Engineer: The target is acylphosphatase from Virgibacillus: MITNIMVSGIVQGVGFRYATKQRAEVLNLKGYATNNADGTVSIRVDGENEQIQRFITEITNNPTQFGRVDHIDVSTINTKEDYHGFSIK

The starting binder is a nanobody, numbered sequentially along its chain: QVQLQESGGGLVQAGGSLRLSCVASGRISSSTAMVWFRQAPGKERKFVAAIRRGTTLYAESVKGRFTISRDNAKNTVHLQMNSLKPEDTAVYYCHSWDRSRNEHYWGKGTQVTVSS

This is the structural model for those sequences.
Amino acid sequence: MITNIMVSGIVQGVGFRYATKQRAEVLNLKGYATNNADGTVSIRVDGENEQIQRFITEITNNPTQFGRVDHIDVSTINTKEDYHGFSIK
Amino acid sequence: QVQLQESGGGLVQAGGSLRLSCVASGRISSSTAMVWFRQAPGKERKFVAAIRRGTTLYAESVKGRFTISRDNAKNTVHLQMNSLKPEDTAVYYCHSWDRSRNEHYWGKGTQVTVSS
């Protein structure tokens, strides 16, 4: 099961995906973060459940000193994707 | 060190209400997100609601039914749960992250059981 996170707000052009990748790596999480055309950021993450919960709280707290998180949608996706680290797409 | 303690859980009939509280025993900045998660039997913990600097965020499944609020003077976050449904049955946990110390704090959880 892969955790899917959609983040809205001022989250593009403020280092958000980079900060997200750094936090994922510290927490030993795999997946990716990508900018969407509508200004949101999509995140997929896989790893130990407790580390995923920590990651969600960090994203909600905005891992950068800039920007603003206005909305977060967290869901579980049943997919066979296997990630080899955490990348920015 | 911050310790978080949840309270306010219990047994309630569907359609009823409960108010959860999460009290922090140490300093937590108002700019720090306080997050509620829940874990239903046999399932992974899932995001419920969060509050940071007065901005509130909700999982889609609880929007319009749950309200998160914060009393900074008492280091307390509340989750008002209205129109409860059996699928809201879970252990509810509060959680925070101290960014400057890179420390995560979890409460021990409070059980909410909604009977039909």

Analyst: Every structure and outcome here comes from computational prediction, not from an assay.

Engineer: The binder's R99, in CDR3, hydrogen-bonds to the target's loop backbone at N62, P63 and T64. Is binding lower or higher after R99K?

Analyst: Higher, by prediction, so this variant becomes the parent, the design that mutations are made from and compared with. K99 keeps the bonds to N62 and T64 and rests against P63. Its compact charged tip may fit the loop's carbonyls better than arginine's broad one.

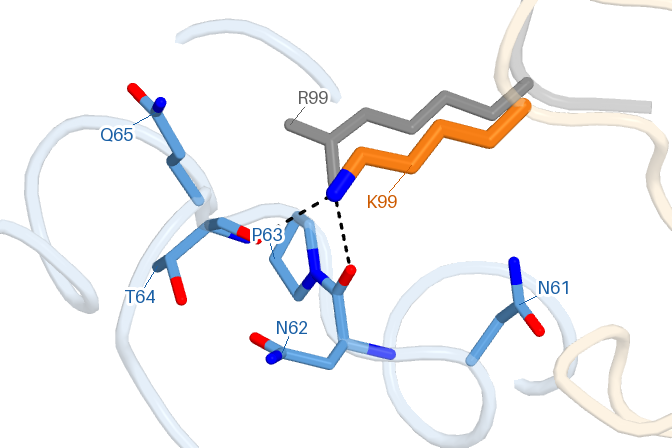
R99K beside target residues N62, P63 and T64, with the old side chain gray, the new one orange and the target's residues blue. These views use one predicted model apiece and draw its polar contacts as dashes; the text follows the consensus of the predictions, so the two can differ.

Engineer: In the binder's CDR2, L57 lies against the target's strand residues H71 and I72. How does L57F alter recognition?

Analyst: Predicted recognition improves greatly, and this is the new parent. F57 contacts the target's T60, V69, D70 and I72. The larger, flat ring probably fills the space between helix and strand more fully.

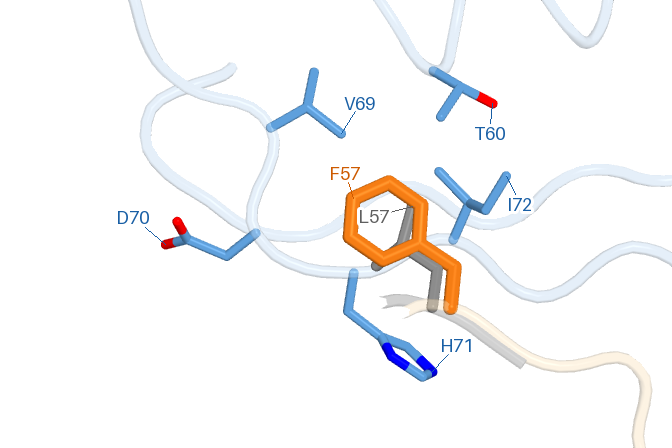
L57F with target residues T60, V69, D70, H71 and I72.

Engineer: The binder's W97, in CDR3, hydrogen-bonds to the target's E58 and lies against both it and N61. Is W97E tighter or looser than the parent?

Analyst: Much looser, as modelled. E97 hydrogen-bonds to N61 but puts a negative charge beside E58. Repulsion and the loss of the broad ring probably both contribute.

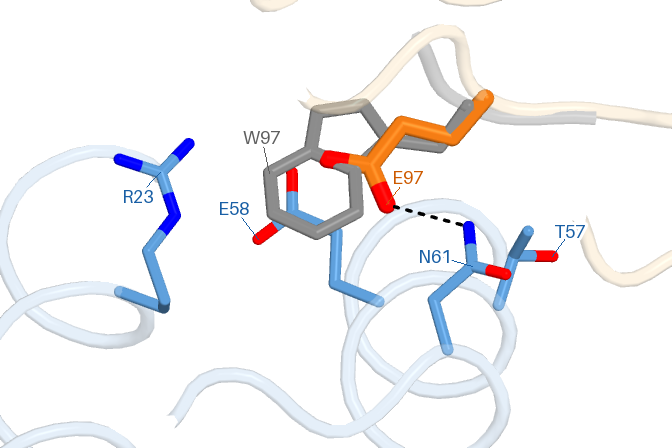
W97E with target residues R23, E58 and N61.

Engineer: W97K replaces that same ring, next to the target's E58 and N61, with a positive side chain. Is it worth synthesizing for tighter binding?

Analyst: No, it is predicted to bind far worse. K97 forms a salt bridge with E58 and a backbone hydrogen bond to N61, but approaches the target's positive R23. The binder's A33 also loses a contact with N61, and its K99 lets go of P63 and T64. A charge pair apparently cannot replace tryptophan's shape.

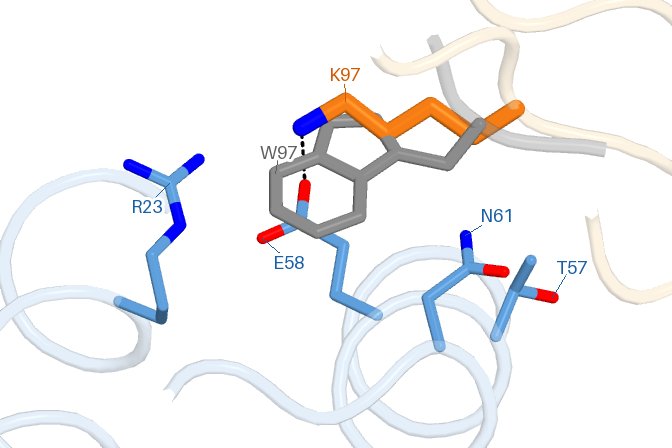
W97K with target residues R23, E58 and N61.

Engineer: The binder's F57 touches the target's T60, V69, D70 and I72. Does F57Y leave binding better or worse?

Analyst: Worse in the prediction, so F57 stays. Y57 contacts T60, H71 and I72 and hydrogen-bonds to the backbone of V69. That bond may not repay the cost of stripping water from the hydroxyl and shifting the ring.

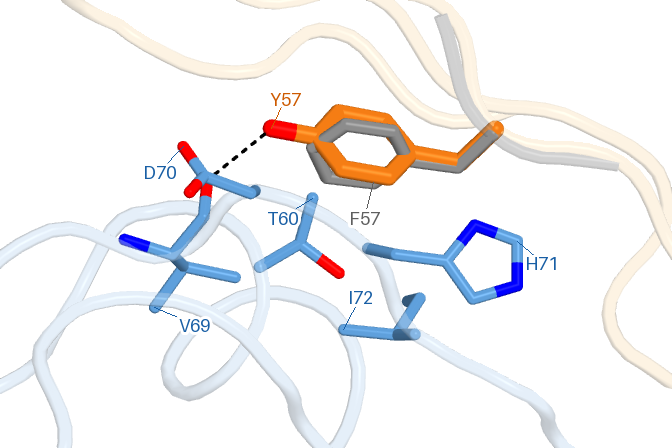
F57Y with target residues T60, V69, H71 and I72.

Engineer: The binder's K99 holds the target loop from N62 to T64. How would binding shift with K99L?

Analyst: It is expected to weaken sharply. L99 only grazes the target's N61, and the binder's W97 loses its hydrogen bond to E58. Leucine's side chain cannot donate hydrogen bonds to the loop, which likely explains much of the drop.

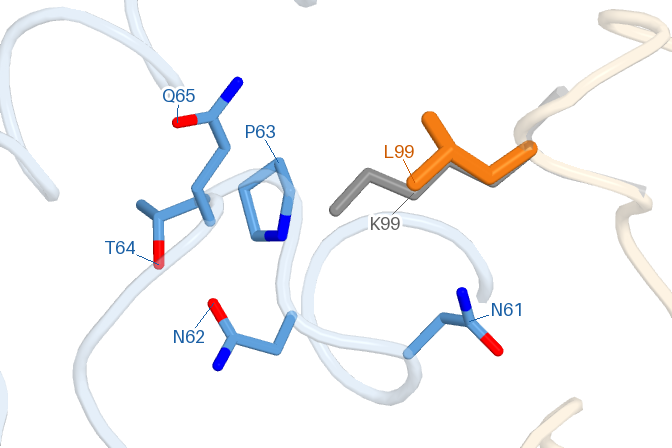
K99L with target residues N61 through Q65.

Engineer: The binder's S96, in CDR3, makes only glancing contact with the target's T57. Is binding lower or higher after S96D?

Analyst: Computed binding is far lower. D96 has the same marginal contact, so the contacts do not explain this. A charge here might disturb the conformation of CDR3.

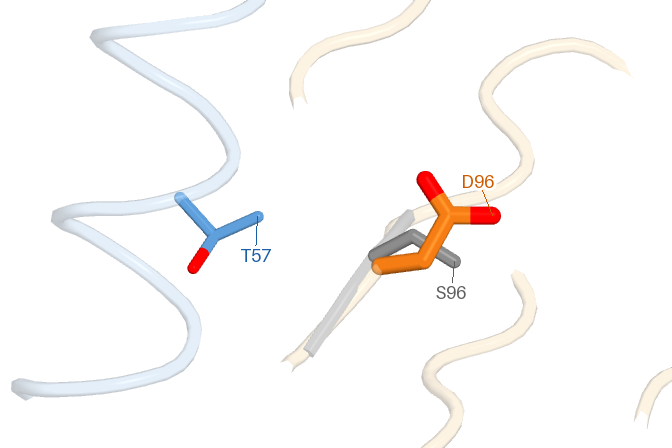
S96D with target residue T57.

Engineer: Back at the binder's K99, which bonds to the target backbone at N62 and T64, how does K99Y alter recognition?

Analyst: Modelled recognition worsens greatly. Y99 leaves the loop and just brushes N61, although the binder's R45 gains a hydrogen bond to the target's Q53. Tyrosine can donate a hydrogen bond, but the loop seems to prefer the flexible, positive donor that lysine or arginine provides.

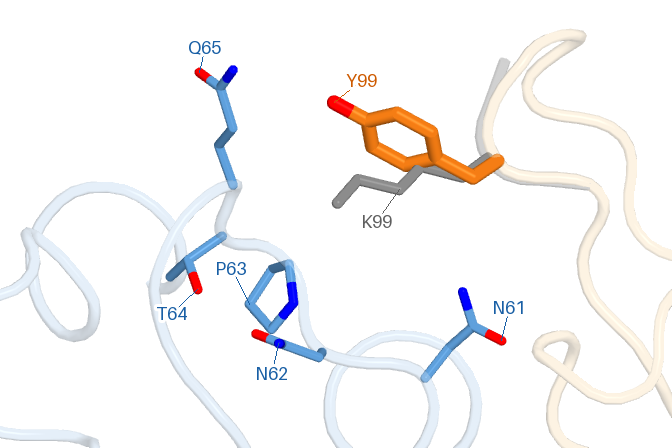
K99Y with target residues N61 through Q65.

Engineer: The binder's H104, in CDR3, sits against the target's helix residues R54 and E58 and hydrogen-bonds to E58. Is H104N tighter or looser than the parent?

Analyst: Far looser, by prediction. N104 still touches R54 but loses E58 altogether. Asparagine is polar, yet probably too short to span both residues.

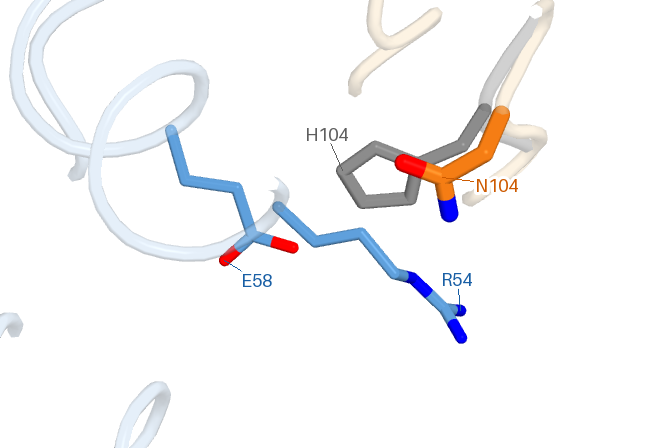
H104N with target residues R54 and E58.

Engineer: H104F puts a different ring where histidine meets the target's R54 and E58. Is that variant worth making?

Analyst: No, its expected binding is much worse. The placement of F104 is uncertain, so its contacts cannot be described. Phenylalanine cannot hydrogen-bond to E58, and together with asparagine it suggests that this position needs both reach and polarity.

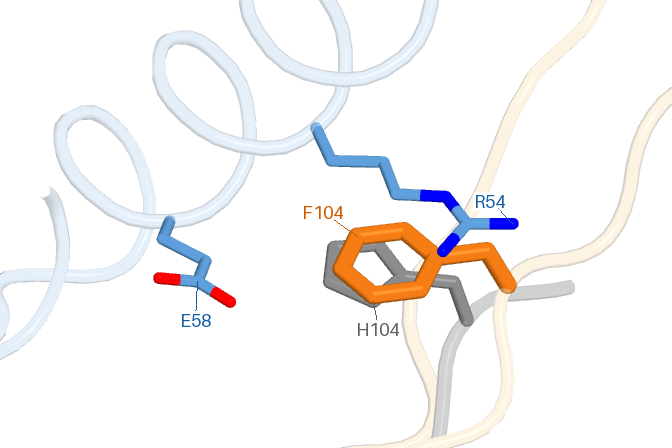
H104F with target residues R54 and E58.

Engineer: The binder's R52, in CDR2, leans on the target's N61 and hydrogen-bonds to its backbone. Does R52K leave binding better or worse?

Analyst: Neither; predicted binding is about equal, and the parent keeps R52. K52 makes the same contacts, so either long, positive donor appears to serve.

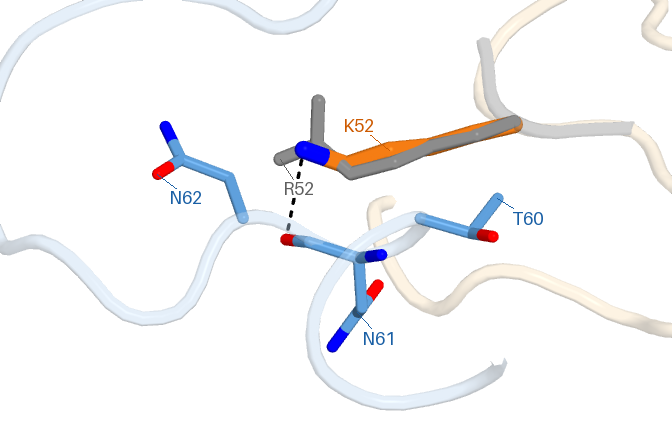
R52K with target residues T60, N61 and N62.

Engineer: The binder's N102, in CDR3, hydrogen-bonds to the target's R23. How would binding shift with N102D?

Analyst: It is predicted to strengthen, and this variant becomes the parent. D102 forms a salt bridge with R23 with little change in side-chain size. It also lies near the target's negative E58, but the attraction seems to outweigh that repulsion.

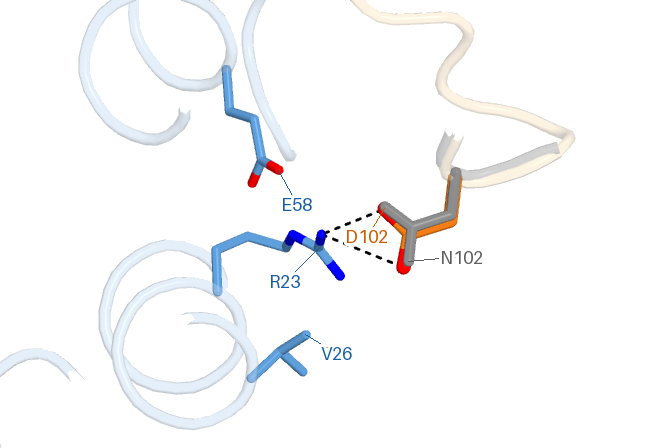
N102D with target residues R23, V26 and E58.

Engineer: With the binder's D102 now paired with the target's R23, is binding lower or higher after D102S?

Analyst: Much lower, as computed. S102 hardly reaches R23. Serine is short and neutral, so it likely offers neither aspartate's salt bridge nor asparagine's hydrogen bond.

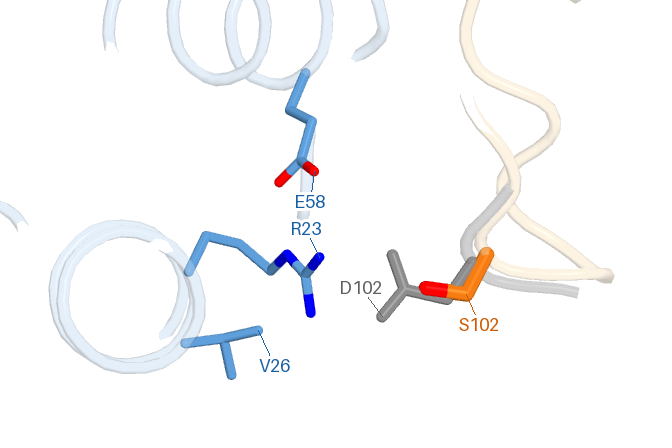
D102S with target residues R23, V26 and E58.

Engineer: The binder's W97 still covers the target's E58 and N61, with a hydrogen bond to E58. How does W97Y alter recognition?

Analyst: It worsens in the prediction. Y97 rests on E58 without the hydrogen bond or the N61 contact, and the binder's K99 loses touch with the target's P63. The smaller ring seems to reproduce only part of what tryptophan does.

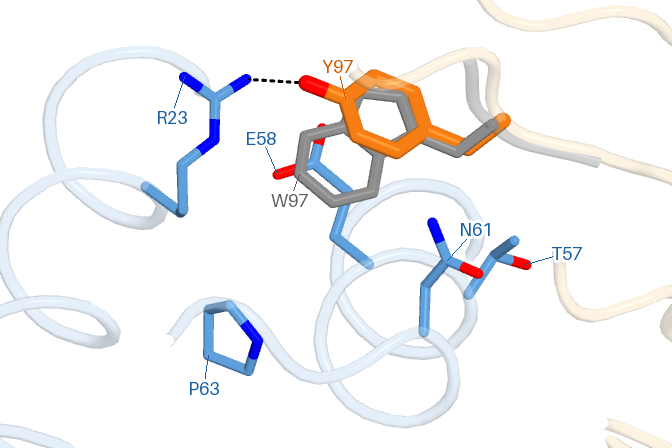
W97Y with target residues E58, N61 and P63.

Engineer: The binder's S96 only skims the target's T57. Is S96W tighter or looser than the parent?

Analyst: Looser, as modelled. W96 finds no stable contact with the target, so the interface offers little explanation. As with aspartate, the cost may arise within the binder, where a small, neutral residue could help position CDR3.

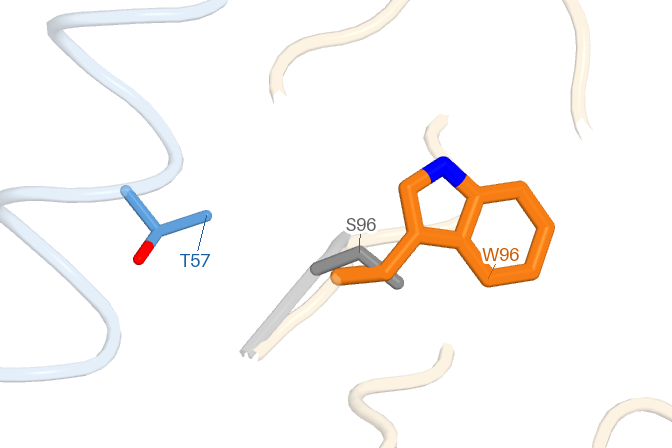
S96W with target residue T57.

Engineer: In this parent, F57 touches the target's T60 and the strand from V69 to I72. Is the reversion F57L worth synthesizing?

Analyst: No, it is predicted to bind far worse. L57 retains only H71 and I72, although the binder's R45 gains a backbone hydrogen bond to the target's Q53. This supports the inference that the ring's wider coverage matters.

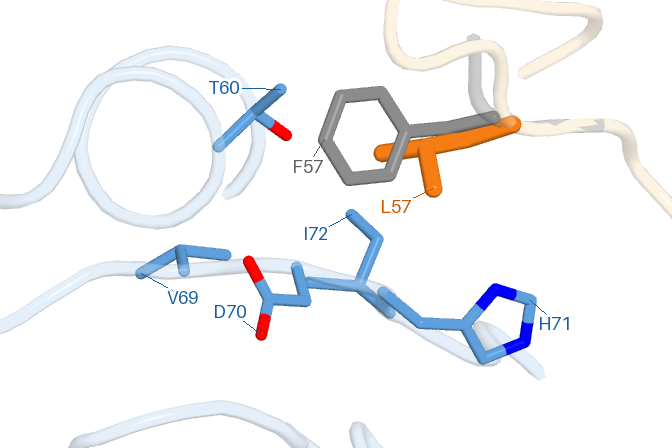
F57L with target residues T60, V69, D70, H71 and I72.

Engineer: Which design is best overall?

Analyst: L57F+R99K+N102D, which has a confidently modelled interface and is predicted to bind far better than the start: QVQLQESGGGLVQAGGSLRLSCVASGRISSSTAMVWFRQAPGKERKFVAAIRRGTTFYAESVKGRFTISRDNAKNTVHLQMNSLKPEDTAVYYCHSWDKSRDEHYWGKGTQVTVSS

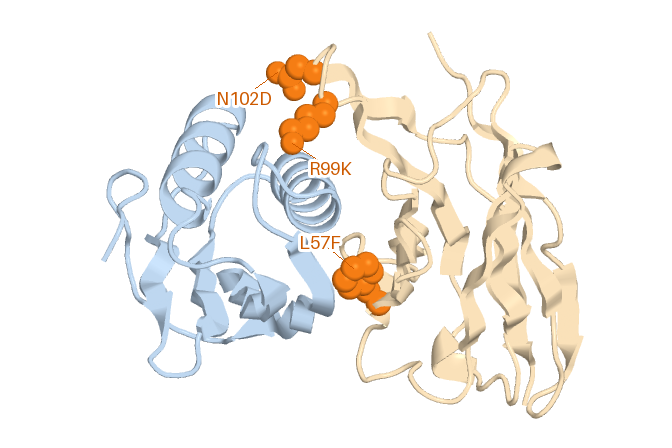
The whole final complex, with the target pale blue, the binder pale orange and the side chains of L57F+R99K+N102D as orange spheres.

Engineer: What does this target want from a binder?

Analyst: The predictions favor a nonpolar ring at binder position 57, spanning the target's T60 and the V69 to I72 strand. Around the target's E58, they favor rings that can also hydrogen-bond, the binder's W97 and H104. The target's N62 to T64 loop suits a flexible, positive donor at binder position 99, preferably lysine, and its R23 suits aspartate at 102. Arginine or lysine serves at binder position 52. The binder's A33 and H95 and framework residues such as F37, F47 and W106 also line the interface, but their preferences are untested.

The predictions argue against leucine or tyrosine at binder positions 57 and 99, either charge or tyrosine at 97, serine at 102, and asparagine or phenylalanine at 104. They also favor keeping S96 small and neutral, though it scarcely meets the target. A new hydrogen bond or salt bridge appears to help only when the surrounding fit is preserved.